# Nanobody replacements against a Rheinheimera glutaredoxin family protein

Target: MSRFLFGTWVRNYGAYLLCVLLLAFSAYSYFSRNQDVELMVTGDFSHFGVSAKTPVVIYTSEHCAYCKALKHDLQQLKLDYKDISLQSDPEQFAILKAAELEVVPVVFIADTRLVGYNQQLTRQILAEKGLISLL

Starting nanobody (both chains numbered sequentially): QVQLQESGGGLVQPGGSLRLSCAASGSIFSGYRMGWYRQTPGNQRELVATISLLGTTKYADSLKGRFTISRENAENTVYLQMNSLKPEDTAIYYCKYKAITYYYRLDDYWGQGTQVTVSS

Computed backbone of the complex, before any changes:
Amino acid sequence: MSRFLFGTWVRNYGAYLLCVLLLAFSAYSYFSRNQDVELMVTGDFSHFGVSAKTPVVIYTSEHCAYCKALKHDLQQLKLDYKDISLQSDPEQFAILKAAELEVVPVVFIADTRLVGYNQQLTRQILAEKGLISLL
Amino acid sequence: QVQLQESGGGLVQPGGSLRLSCAASGSIFSGYRMGWYRQTPGNQRELVATISLLGTTKYADSLKGRFTISRENAENTVYLQMNSLKPEDTAIYYCKYKAITYYYRLDDYWGQGTQVTVSS
């Protein structure tokens, strides 16, 4: 009956598995904590309110210089856009918090998400989606 | 350009309290995360606390409960309330601001630091 060595086997492999799991958890925790947000991403962003009818949705704050510059540019382009403001629509920002996008502005143009504001890039994406014409 | 000005440091007795403030100013302000770090001579800066635009906080484990971070977005200001201060809290405290630059990159901005000294 070789049952006396089985307890040692389980203890040794159990300790090994625990160490592997702890190392994996530590690596995962470190990696998750140190990732920066991707500034430009393509995907399905319909849950942020962007659609064919509302192809430009922005998330902004009143105390945000880039948000003011973004709105000014969109207004100069005579574009319809939906502005979700932190001060006016705070419950709508729960979806940004859940997506770990606790920053303004966030700009959705059809299937493209931009974090922050760059006029040249924003106008390029608007043109690519057929919302404006660049000469 | 973001410029950070810390204030509220000084000399305090053990068990005392201080409130640090950091005001952000400049032509470009697109806040992602603000925070406080501290440094003693010969050591690296260590995390004290961070706070997001939406108020999500993170603390160094040993400081939670004694220190509280908050922010006022209308004034572009972050605060660190430090209670039950100990001699080991003596350090230069730095404000940090993570922002998106003109060149569409995430960069860190640091204040010049404010001295906190806890001694009898």

None of these binders has been made or assayed; all structures and binding effects are predictions.

## L54→P/T56→N/T101→D

In the nanobody's CDR2, L54 rests against target L86, F93, K97 and E102, and T56 hydrogen-bonds to E102. CDR3's T101 grazes target Y66. How does replacing all three fare?

By the model, the mutant is far less likely to bind than the starting design, which remains the incumbent. No reliable pose emerges. Proline may distort CDR2, but no replacement is isolated.

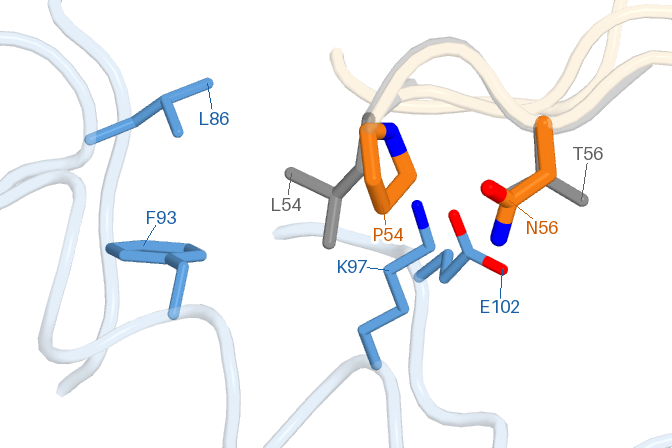
L54→P/T56→N on the earlier pose near target L86, F93, K97 and E102, with old side chains gray, new ones orange and target residues blue. Here and below, any dashes link polar atoms that lie close in one sampled model; the discussion ignores those that don't recur across predictions.

## L53→F/L54→S

CDR2's L53 lies against target V103 and V104, beside L54 on its F93 patch. What if one leucine grows and the other turns polar?

Predicted binding becomes far less likely, with no dependable pose. Phenylalanine could crowd the valines, or serine could leave F93 uncovered.

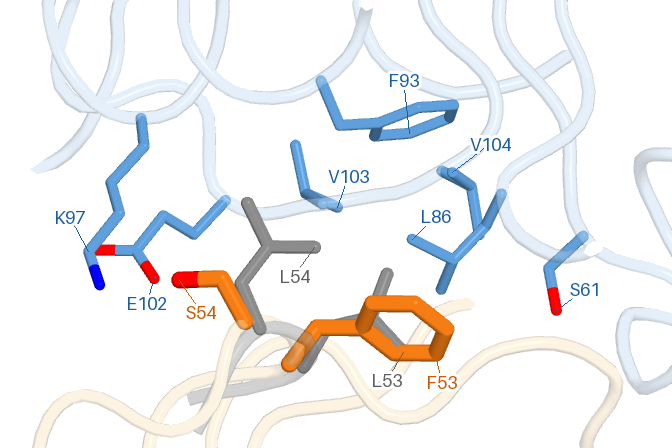
L53→F/L54→S on the earlier pose, near target F93, V103 and V104.

## S30→R/T101→G

CDR1's S30 touches target Y66 and hydrogen-bonds to the V104 backbone; T101 only brushes Y66. Can arginine and glycine stand in?

The model rates this mutant far less likely to bind and cannot place it confidently. Arginine may not fit serine's space, though glycine could also loosen CDR3.

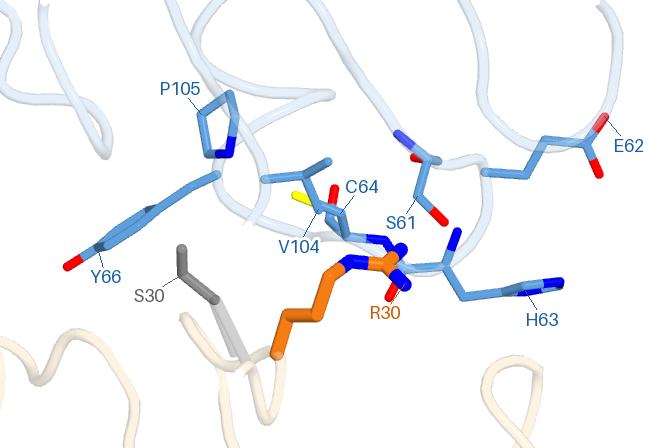
S30→R on the earlier pose, near target Y66 and V104.

## I100→F/T101→I

CDR3's I100 sits against target L39 and V115, while T101 skims Y66. Do larger hydrophobic groups help?

Binding is predicted to be less likely. The pose shifts: F100 merely grazes target D36, V37 and V103, I101 makes no lasting contact, and binder K98 loses its salt bridge to D36. The added bulk may displace the loop.

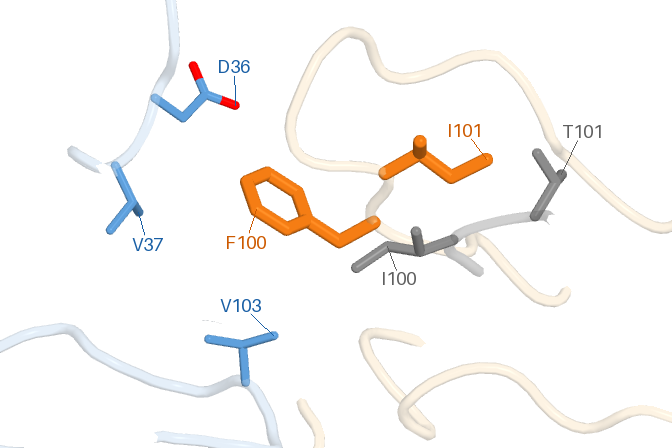
I100→F/T101→I near target D36, V37 and V103, with the old binder on the new pose.

## T56→D/Y102→K

Binder T56 hydrogen-bonds to target E102, and CDR3's Y102 lightly touches target Y66 and N118. What do two new charges do?

They leave the mutant far less likely to bind in the model, without a trustworthy pose. Repulsion between D56 and target E102 is plausible, though lysine may contribute.

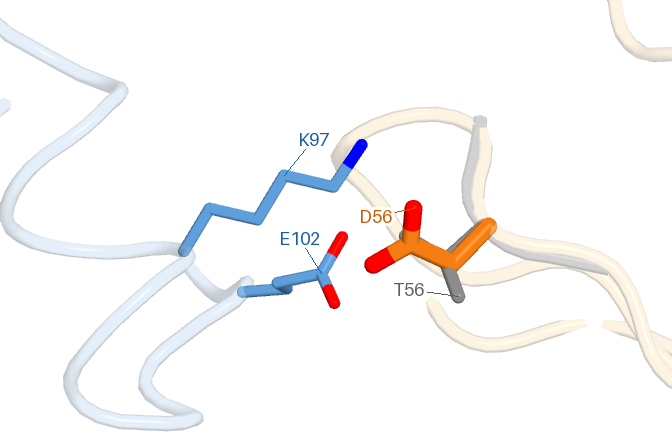
T56→D on the earlier pose, near target K97 and E102.

## I100→L

Is leucine interchangeable with binder I100 against target L39 and V115?

This mutant is less likely to bind, by the model, and its placement is uncertain. Since leucine is similarly hydrophobic, the site may prefer isoleucine's branching near the backbone, which phenylalanine also lacks.

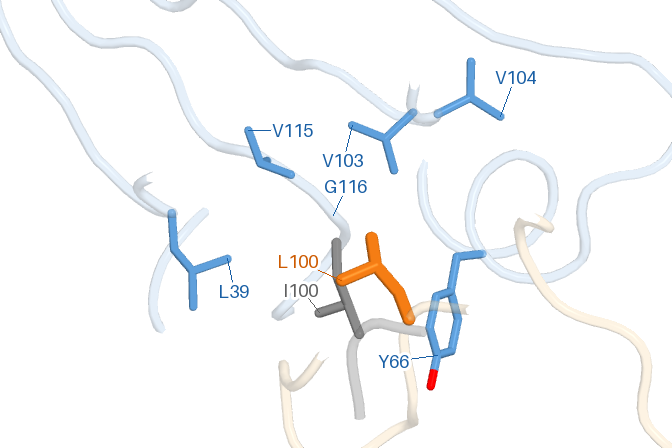
I100→L near target L39 and V115.

## Y32→R

CDR1's Y32 covers target V37 and V103, close to acidic D36. Does arginine suit that spot?

Alone, it makes predicted binding far less likely, and no convincing pose remains. The two valines probably favor an aromatic ring over a charged chain.

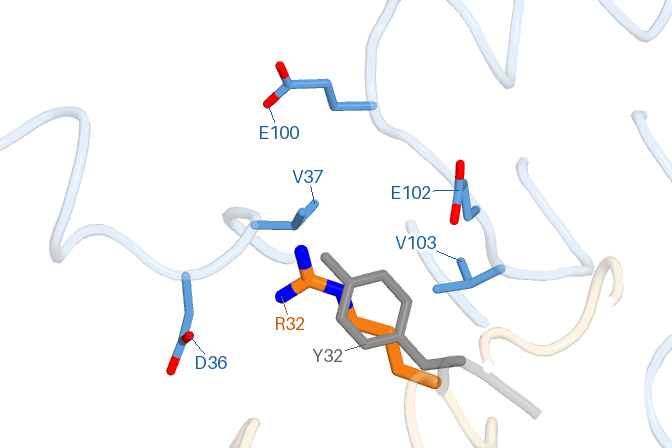
Y32→R near target D36, V37 and V103.

## L54→W/K58→L

Binder L54 meets target L86, F93, K97 and E102; K58, also in CDR2, has no stable target contact. How do tryptophan and leucine compare?

The mutant is far less likely to bind, the model finds, and lacks a reliable pose. Position 54 may need leucine's size and shape, although every replacement there comes with another change.

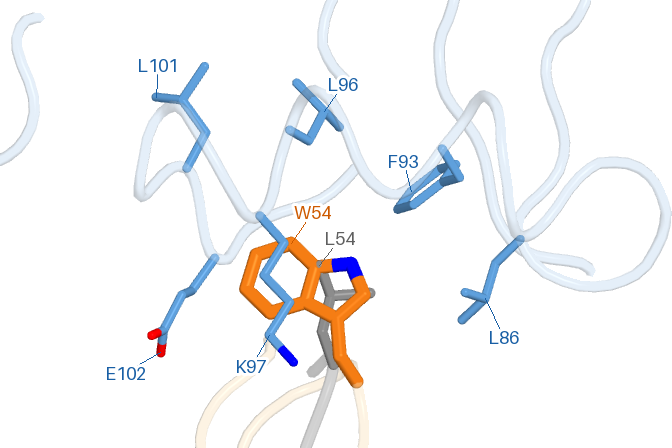
L54→W near target L86, F93, K97 and E102.

## S30→F/K58→E

Binder S30 touches target Y66 and bonds to the V104 backbone, whereas K58 has no consistent partner. What follows from a ring and a charge reversal?

Binding is far less likely in the prediction, with no clear pose. Like arginine, phenylalanine may overfill position 30, but E58 could also matter.

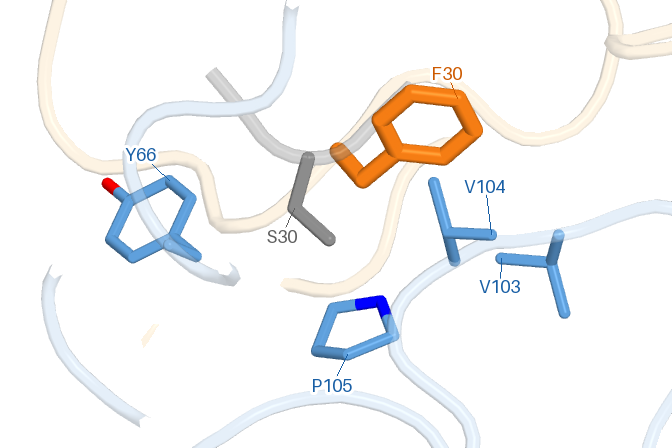
S30→F near target Y66 and V104.

## F29→R/R105→F

CDR1's F29 brushes target Y66, and CDR3's R105 brushes target L39. Can they trade side chains?

The model judges the swap far less likely to bind and offers no firm pose. Such light contacts do not explain the loss; either residue might support its own loop.

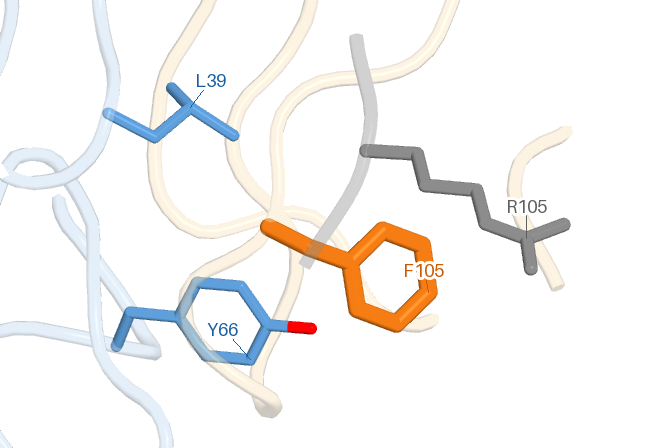
R105→F on the earlier pose, near target L39 and Y66.

## G31→E/K98→R

CDR1's G31 skims target V103 and V104, and CDR3's K98 forms a salt bridge with target D36. What do longer side chains bring?

This mutant is more likely to bind, by the model, and becomes the incumbent. E31 hydrogen-bonds to target S61, lies against V104 and pairs with its backbone, while R98 keeps the salt bridge. Glutamate plausibly fills unused space, though the two replacements share the credit.

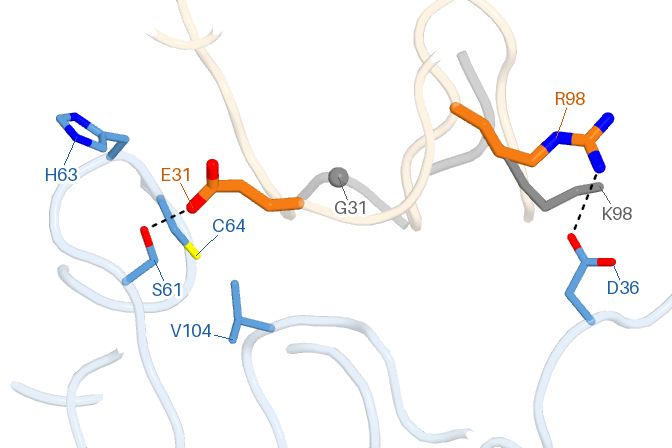
G31→E/K98→R near target D36, S61 and V104.

## S52→G

CDR2's S52 touches and hydrogen-bonds to target E102. What happens without its side chain?

Predicted binding becomes more likely, and G52 is carried forward. Glycine hardly contacts E102, but the backbones of binder L53 and L54 now hydrogen-bond to it, and L53 reaches target F93. Removing serine apparently lets the loop cradle the glutamate.

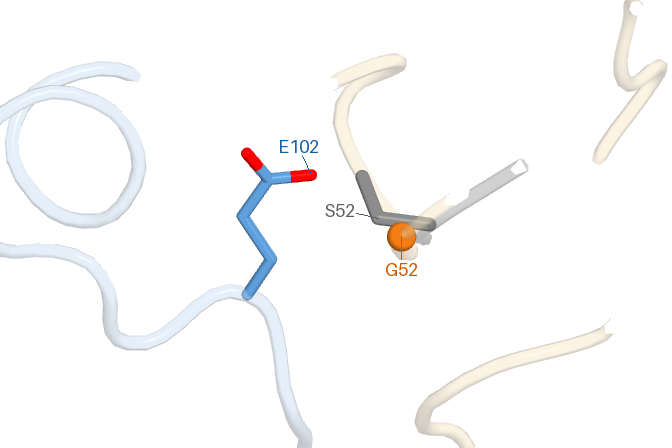
S52→G beside target E102.

## Y32→K/T101→D/Y102→P

In the incumbent, Y32 hydrogen-bonds to target D36 and contacts V37 and V103. The T101 backbone bonds to target Y66, and Y102 grazes target N118. How does this triple mutant compare?

It is far less likely to bind in the model and is dropped. K32 forms a salt bridge with D36 but leaves V37, and binder R33 loses its own bridge to D36. D101 loses the Y66 bond, while P102 contacts Y66 and bonds to N118 through its backbone. As with Y32→R, charge seems a poor substitute for the ring, though three changes blur the cause.

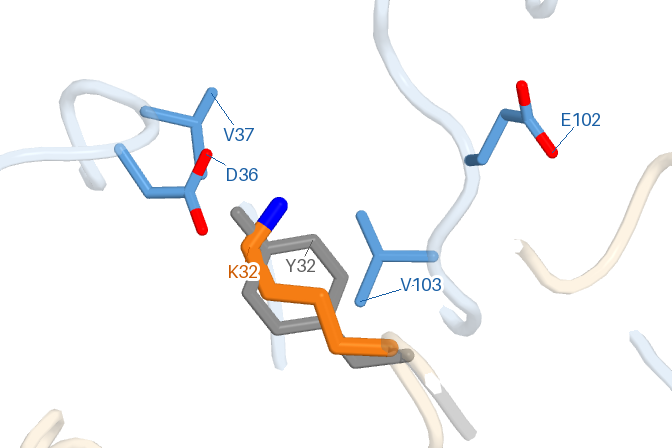
Y32→K near target D36, V37 and V103.

## I28→D/Y102→R

CDR1's I28 pairs backbone to backbone with target A65, and binder Y102 just reaches target N118. What is the effect of charging both?

The model makes this mutant more likely to bind, so it takes over as incumbent. D28 and R102 each hydrogen-bond through the backbone to target Y66, which D28 also leans against. The gain may reflect loop positioning, since neither charge forms a salt bridge with the target.

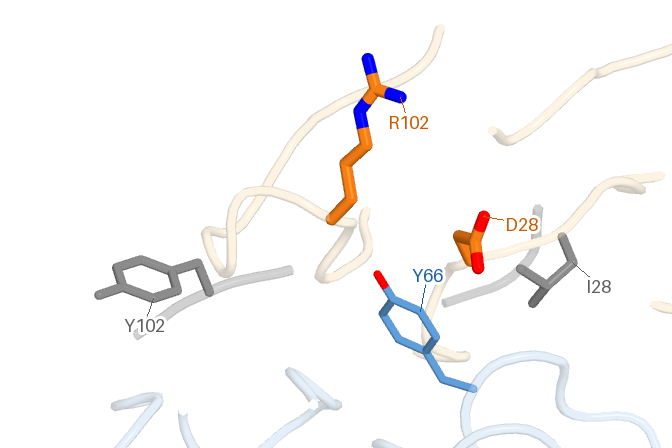
I28→D/Y102→R around target Y66, with the old binder on the new pose.

## Y104→G

CDR3's Y104 contacts target L39, V115, Y117, N118 and L121, hydrogen-bonding to the L39 and V115 backbones. Can glycine take its place?

Binding becomes far less likely, by the model, and the incumbent stays. G104 retains only a faint contact with L39. Tyrosine probably anchors CDR3, its ring covering hydrophobic surface while its hydroxyl meets the target backbone.

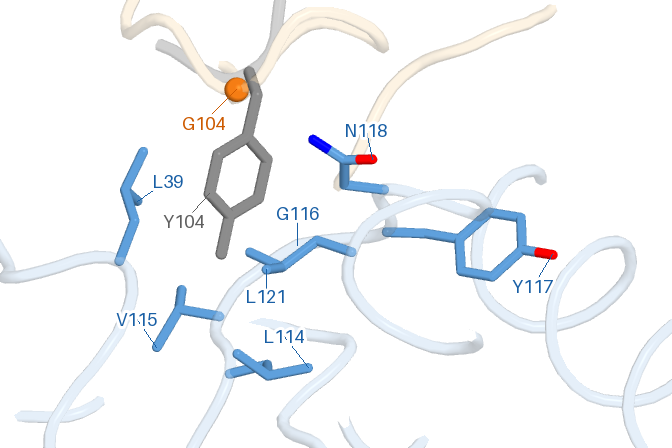
Y104→G near target L39, V115, N118 and L121.

## D28→I/F29→W/L106→Y

Binder D28 and F29 both bond to target Y66 through their backbones, and CDR3's L106 rests against target D36 and V37. What comes of restoring isoleucine and adding two larger aromatics?

The mutant is predicted more likely to bind and is kept. I28 regains its backbone bond to target A65, and W29 lies against A65 and Y66, pairing with both backbones. Y106 extends to target L39 and hydrogen-bonds to the V37 backbone. Broader coverage probably helps, though no single replacement is isolated.

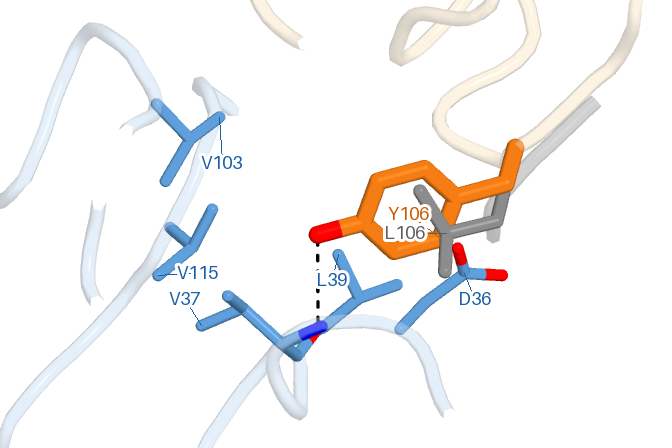
L106→Y near target D36, V37 and L39.

## What this target wants from a binder

The best design carries F29→W/G31→E/S52→G/K98→R/Y102→R/L106→Y. By the model, it has a confident interface and is far more likely to bind than the start.

Its sequence: QVQLQESGGGLVQPGGSLRLSCAASGSIWSEYRMGWYRQTPGNQRELVATIGLLGTTKYADSLKGRFTISRENAENTVYLQMNSLKPEDTAIYYCKYRAITRYYRYDDYWGQGTQVTVSS

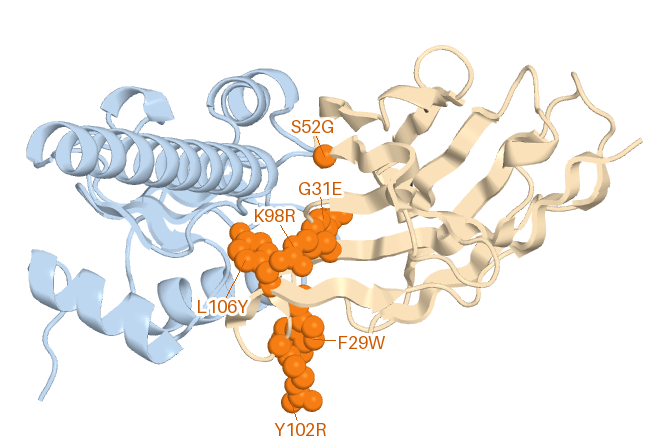
The final complex, with the target pale blue, the binder pale orange and side chains that differ from the start as orange spheres.

The predictions favor aromatics over the target's hydrophobic surfaces: binder Y32 on V37 and V103, Y104 on L39 and L121, and probably W29 on Y66 and Y106 on V37. They favor isoleucine at binder 100 and appear to prefer leucines at 53 and 54, near target F93.

Among polar contacts, they favor glycine at 52, with the CDR2 backbone and T56 holding target E102. The best design also sets R33 and R98 against target D36, and E31 against target S61.

They disfavor positive charge at binder 32, leucine or phenylalanine at 100, and removing the ring at 104. Bulk at 30, acid at 56 and replacing T101 also look unfavorable, though these appear only in combined mutants.